Designing a minibinder against an FMN reductase-like domain

The target is an NADPH-dependent FMN reductase-like domain-containing protein from the Terrabacteria group. The site combines short helical stretches with loops, offering acidic side chains, aromatic rings and a run of glycines.

Target sequence: MQLLLISGSLRAGSSNAAVLATAAALAPEGVTTTTYDGMAGLPHFNPDDDRDPLPGPVAELRAAIGAASAVLFCTPEYAGALPGSFKNLLDWTIGGGEMYQKPVAWINASSVAAPTGGAGAHDSLRSVLTYAGTKIVEDACARVPVVRAAVEDGLVTDPEIRARIAEAVTALRDFA

The starting binder has 64 residues in three helices: QSLEEKRKEAMRDLKLLKELIFEYRENKGDPAKQKELKKEIKKVEKRLRENGFNVDFIYHVYFN

Computed backbone of the complex, before any changes:
Amino acid sequence: MQLLLISGSLRAGSSNAAVLATAAALAPEGVTTTTYDGMAGLPHFNPDDDRDPLPGPVAELRAAIGAASAVLFCTPEYAGALPGSFKNLLDWTIGGGEMYQKPVAWINASSVAAPTGGAGAHDSLRSVLTYAGTKIVEDACARVPVVRAAVEDGLVTDPEIRARIAEAVTALRDFA
Amino acid sequence: QSLEEKRKEAMRDLKLLKELIFEYRENKGDPAKQKELKKEIKKVEKRLRENGFNVDFIYHVYFN
């Protein structure tokens, strides 16, 4: 199983990136991970540009999704919604078809101090993934609060949080 | 037919649908060509719907 990891955050040292790096480190036997790193380079979505030749970064995004057996997202909540850069990435996935029936899940790592616990962002993510025709793997979707102190050298260190992250990856593998 | 084969068919039909919509819009002054293109668009939409794709959502994004 080839698992694509996509962070909704552009911030250096993001807890979302740390959750996904931890998922990669804890990947069970039979799971190979790839971390997507092209989000900052995506052009603003314009439907008129969704034709050949595609913008290079868009072609790379779609190729990465197409090669993946499943996708795992981890996104912060900005202004009660998805980050603008992450929503832009998702907009580019609509017209390609690579997400059609693709197994997907998310880990909501919003801290316990977050005003909505990340609910607004994840309600929006569910709506987008439904419109894209994905297969949302509900048993792999998790709410796993991560505070900054739980991250060291870009990885989550708390054993219980690590176990919850590993369970999500295993649920995606077992779904396939 | 596997899920991967169904996805590849959907990807091909989505690309074709977008191309037909762009060509339709580019032929605003040619009603006969637009009529032909509309027939082809409907055929592609039918295939996508039969495969469970939400065609009305996609059409709205690219046509408007």

All structures and binding outcomes here are computed, not measured in the lab. Each variant is compared with the parent sequence, the best design so far. Swapped residues belong to the binder, and the partners they touch belong to the target.

Q: In helix 1, M11 rests on G97 and E98, while L14 grazes G95 to G97. Does M11->H + L14->H help, hurt or leave predicted binding alone?

A: It hurts. H14 settles against the glycines, but H11 makes only faint contact and helix 3 loses some packing. Polar rings may suit this stretch poorly.

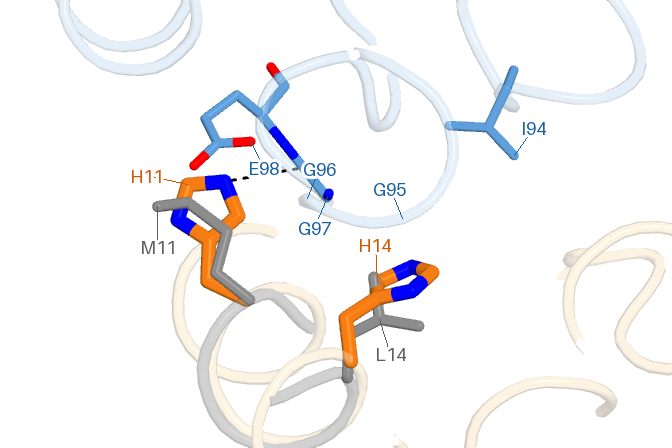
M11->H + L14->H beside target I94 to E98, with old side chains gray, new ones orange and target residues blue. Throughout, dashed lines are the polar contacts of just the one model drawn; the text goes by what most predictions agree on, which may be fewer bonds.

Q: R7, in helix 1, lies against E98 and Y100 and hydrogen-bonds to the backbone of Y100 and Q101. M11 touches G97 and E98. Does predicted binding rise after R7->K + M11->L?

A: No, it falls. L11 keeps methionine's partners, while K7 touches Y100 and Q101 without the hydrogen bonds. Losing arginine's forked, hydrogen-donating tip is the likely cost.

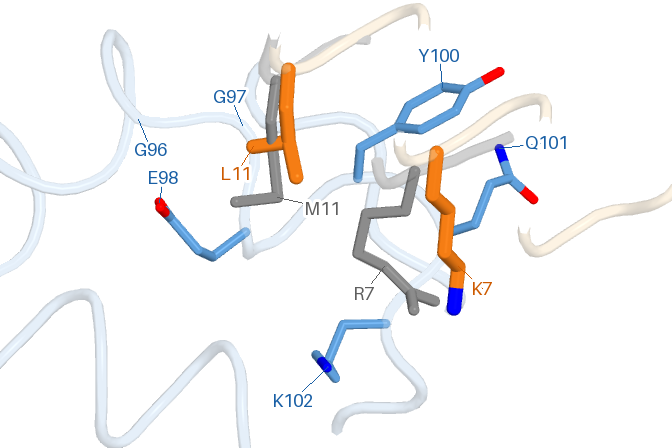
R7->K + M11->L near target E98, Y100 and Q101.

Q: F22 in helix 1 contacts D48, D50 and R51, and V61 in helix 3 contacts F45 and P47. Does F22->H + V61->I strengthen modelled binding?

A: Yes, and this becomes the parent sequence. H22 hydrogen-bonds to the D50 backbone, which phenylalanine's ring cannot do, and I61 brings more hydrocarbon to the same nonpolar patch. Either could be responsible.

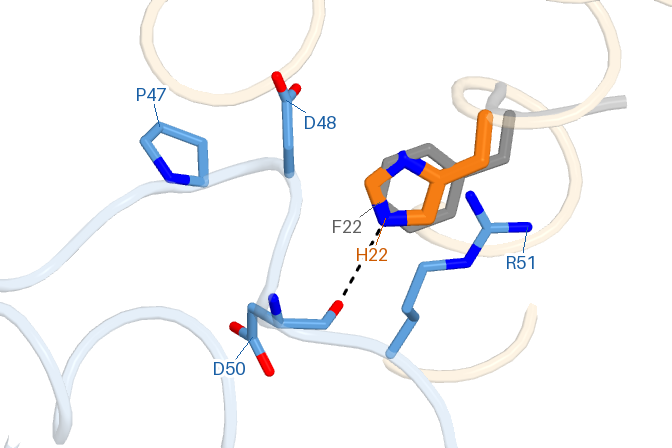
F22->H with target P47, D48, D50 and R51.

Q: R7 holds the backbone of Y100 and Q101. K18, also in helix 1, forms a salt bridge with D50 and hydrogen-bonds to the G95 backbone. Is R7->E + K18->W expected to increase affinity?

A: No, a large decrease is expected, and no reliable bound structure emerges. Glutamate probably repels target E98, and tryptophan cannot replace the salt bridge.

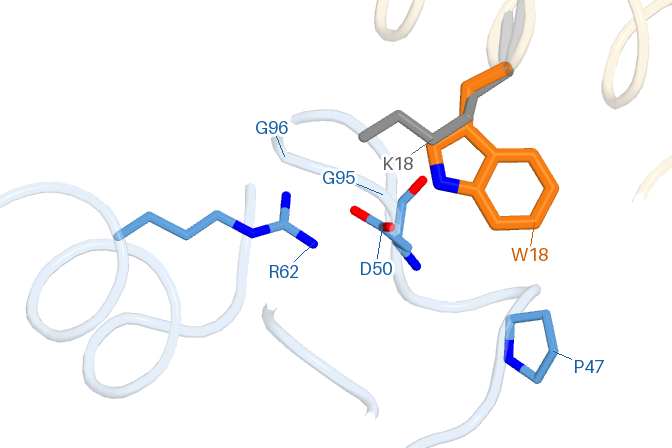
K18->W overlaid on the parent's pose, near target D50, R62 and G95.

Q: K18 links D50 and G95, while the loop residue N54 just brushes Y131. What does K18->Y + N54->W do to predicted affinity?

A: It lowers it sharply, leaving the binder's placement uncertain. An aromatic ring again replaces the charge facing target D50, a plausible cause, though the bulky W54 may contribute.

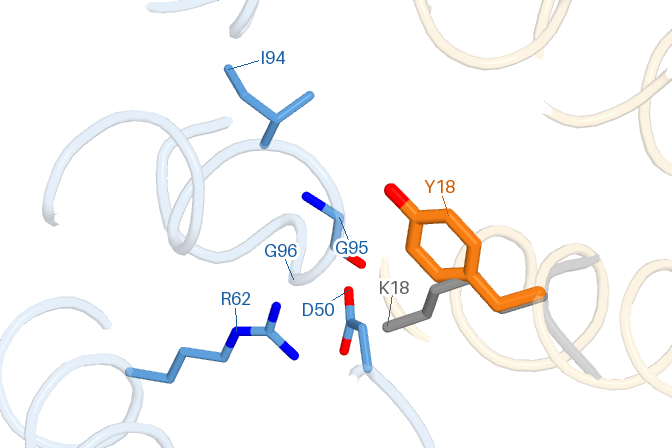
K18->Y overlaid on the parent's pose, near target D50, R62 and G95.

Q: K39 in helix 2 has no lasting target contact, and F57 in helix 3 leans on Y131. How does K39->R + F57->M rate for predicted binding?

A: It helps, and both swaps carry forward. M57 reaches I94 as well as Y131, and the binder's N51 and F53 gain hydrogen bonds to Y100. Flexible methionine may fit better than a rigid ring, though R39 could act indirectly.

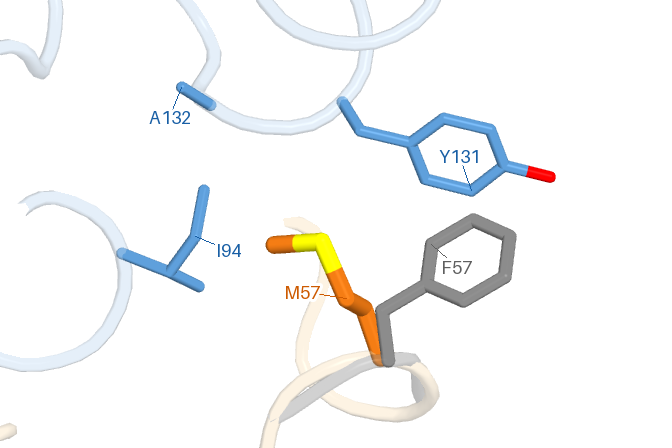
F57->M with target I94, Y131 and A132.

Q: L3 in helix 1 sits against Q101, and the loop residue G52 skims Y100. Does computed binding rise after L3->Q + G52->M?

A: No, it falls steeply, even though Q3 hydrogen-bonds to Q101. M52 still hardly meets Y100, and the binder's N51 loses packing and a hydrogen bond there. The loop may need glycine's backbone freedom.

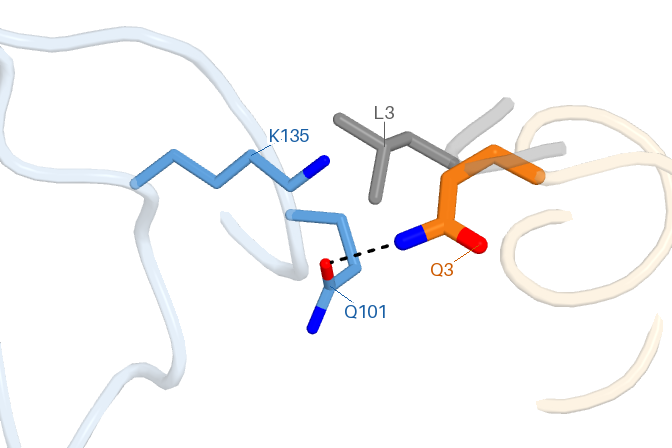
L3->Q with target Q101 and K135.

Q: M11 covers G97 and E98, while N51, in helix 2, packs against and hydrogen-bonds to Y100. Does M11->I + N51->L strengthen predicted binding?

A: Yes, giving a new parent sequence. I11 keeps the same partners, and L51 retains the packing and backbone hydrogen bond with Y100. The binder's L14 and N54 gain packing, although some polar links disappear, including H22's bond to D50. Snugger nonpolar contact may outweigh those losses.

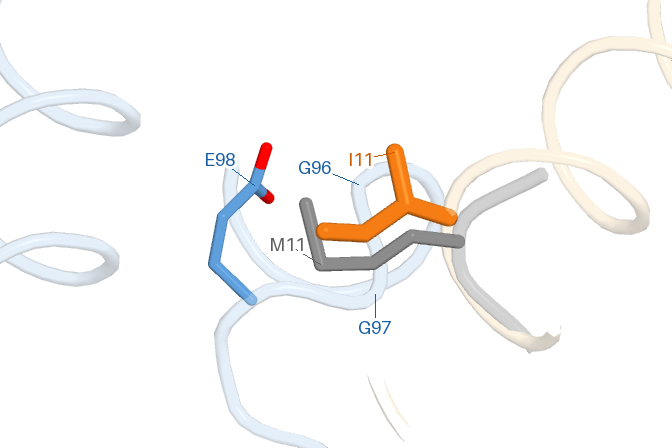
M11->I with target G96, G97 and E98.

Q: In helix 1, A10 touches Y100 and L14 touches G95. Is A10->V + L14->V expected to increase affinity?

A: No, little change is expected, so the parent stays. V10 still meets Y100, while the shorter V14 scarcely reaches G95. Both positions seem to tolerate a small nonpolar side chain.

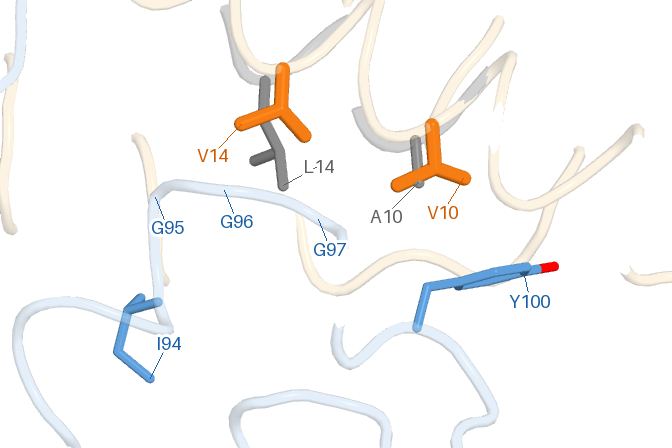
A10->V + L14->V near target G95 and Y100.

Q: S2, at the binder's N-terminus, has no stable partner, and A10 rests on Y100. What does S2->T + A10->V do to predicted affinity?

A: It leaves it about the same, and neither swap is kept. T2 finds no partner and V10 stays on Y100. Contacts gained elsewhere may offset the packing that the binder's L14, L51 and F53 lose.

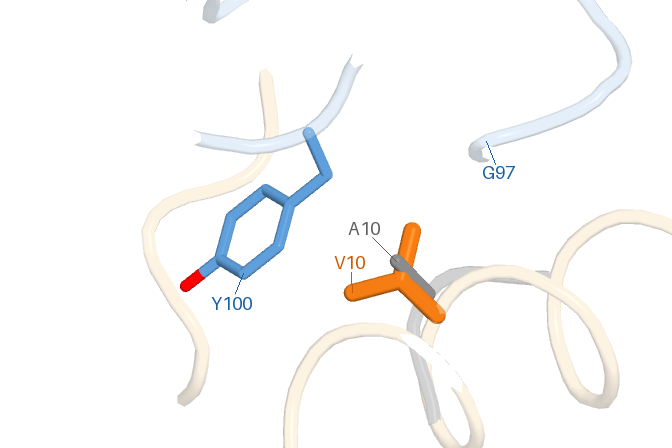
A10->V with target G97 and Y100.

Q: R7 hydrogen-bonds to Y100 and Q101, and H22 now rests on R51. Is R7->L + H22->A predicted to help, hurt or be neutral?

A: It hurts badly, with no dependable docked arrangement. Leucine cannot supply arginine's hydrogen bonds, and alanine is probably too short to reach target R51.

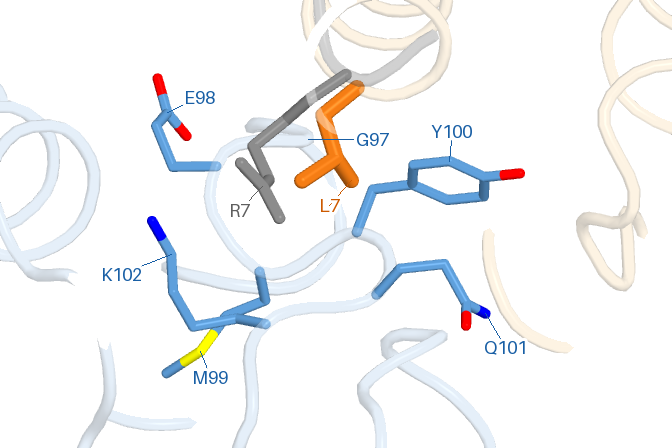
R7->L overlaid on the parent's pose, near target E98, Y100 and Q101.

Q: L3 touches Q101. Y62, in helix 3, nestles against F45, P47, D50 and G95 and hydrogen-bonds to D50. Does modelled binding rise after L3->F + Y62->E?

A: No, it drops a long way. F3 adds contact with K135, but E62 touches only D50, setting one negative charge beside another. The binder's K18 also loses packing. Repulsion and the missing ring likely both matter.

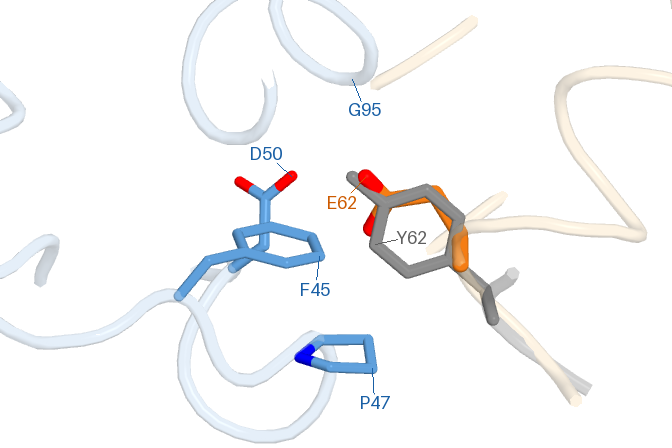
Y62->E with target F45, P47, D50 and G95.

Q: R25 in helix 1 forms a salt bridge with D48, and I58 in helix 3 grazes I94. Does R25->S + I58->V strengthen predicted binding?

A: No, it gets weaker. V58 remains marginal, while S25 has no steady contact, making the lost salt bridge the likelier cause.

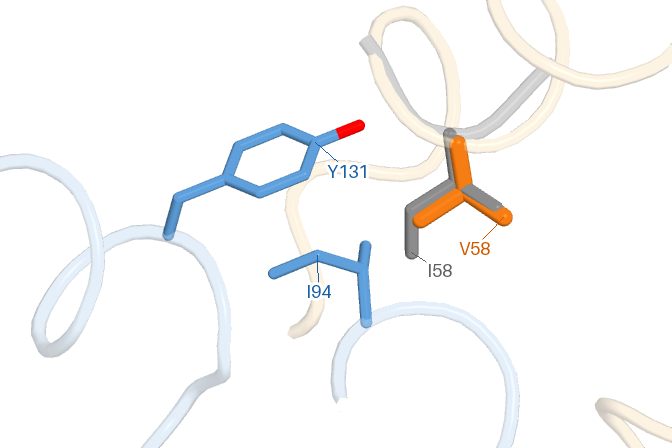
I58->V with target I94 and Y131.

Q: R7 grips the backbone of Y100 and Q101, and Y62 spans F45, P47, D50 and G95. Is R7->G + Y62->H expected to increase affinity?

A: No, a large decrease is expected, and the predicted placement is unreliable. Glycine removes the hydrogen-bonding side chain and may loosen helix 1, while histidine probably lacks tyrosine's reach.

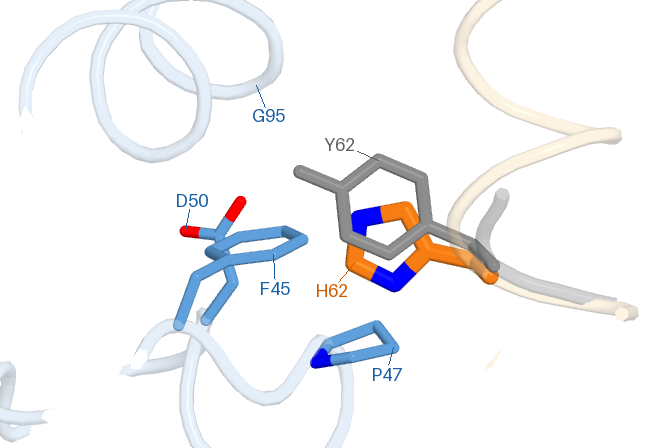
Y62->H with target F45, P47, D50 and G95.

Q: A10 lies against Y100, and N54 now lies against Y131. What does A10->P + N54->F do to computed affinity?

A: It lowers it. F54 extends to T130 and P10 still meets Y100, but the binder's R7 loses its hold on Y100, and L3 leaves Q101. Proline probably distorts helix 1.

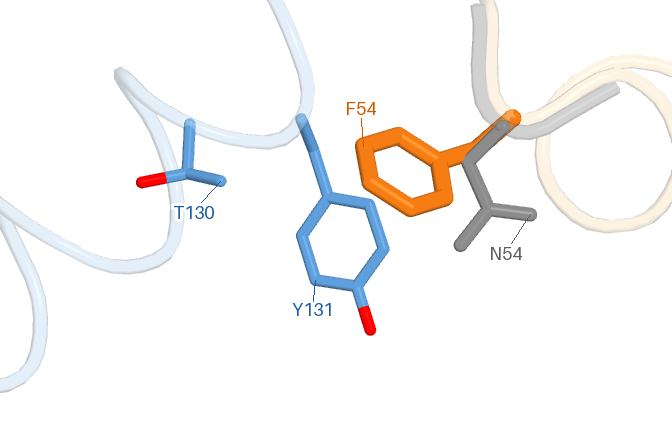
N54->F with target T130 and Y131.

Q: K6 in helix 1 touches Y100, and Y62 packs around P47 and hydrogen-bonds to D50. How does K6->R + Y62->R rate for predicted binding?

A: It hurts greatly. R6 only brushes Y100, and the binder's new R62 makes no lasting target contact. A positive charge near target D50 apparently cannot stand in for tyrosine's packing.

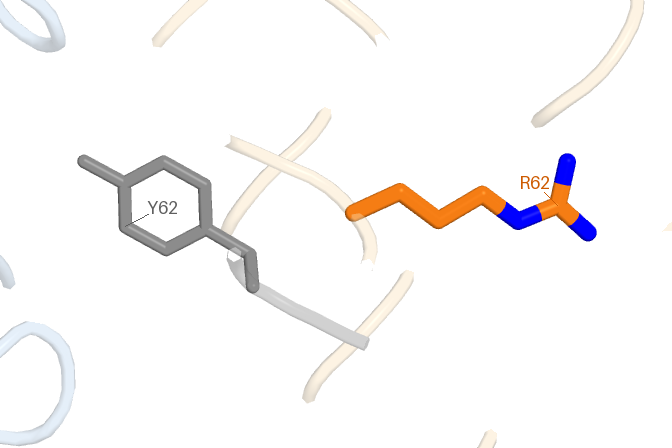
Y62->R, with the parent binder overlaid on the new pose and no target residue close enough to draw.

The best design carries M11->I + F22->H + K39->R + N51->L + F57->M + V61->I. It is predicted to bind far better than the start, with a confidently modelled interface.

Final sequence: QSLEEKRKEAIRDLKLLKELIHEYRENKGDPAKQKELKREIKKVEKRLRELGFNVDMIYHIYFN

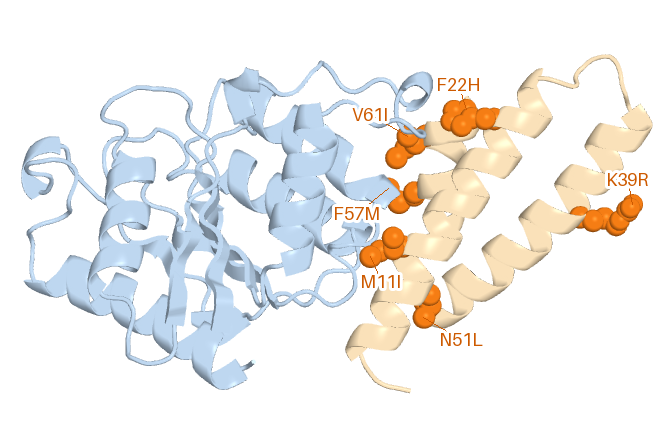
The final complex, with the target pale blue, the binder pale orange and changed side chains as orange spheres.

What does this target want? The predictions favor arginine at binder position 7 to hydrogen-bond with the target backbone at Y100 and Q101, lysine at 18 for D50 and G95, and tyrosine at 62 to cover F45 and P47 while bonding to D50. Every variant replacing one of these fares worse. Arginine at 25, facing target D48, also looks worth keeping.

Around them, the predictions favor moderate nonpolar side chains: I11 against target G97 and E98, L51 on Y100, M57 on Y131, and I61 on F45 and P47. Histidine at 22 appears to suit the charged surface around target R51. Since swaps always come in pairs, each individual preference is an inference.

The predictions argue against aromatic rings at binder position 18, either charge at 62, histidines at 11 and 14, proline within helix 1, and bulk in place of G52.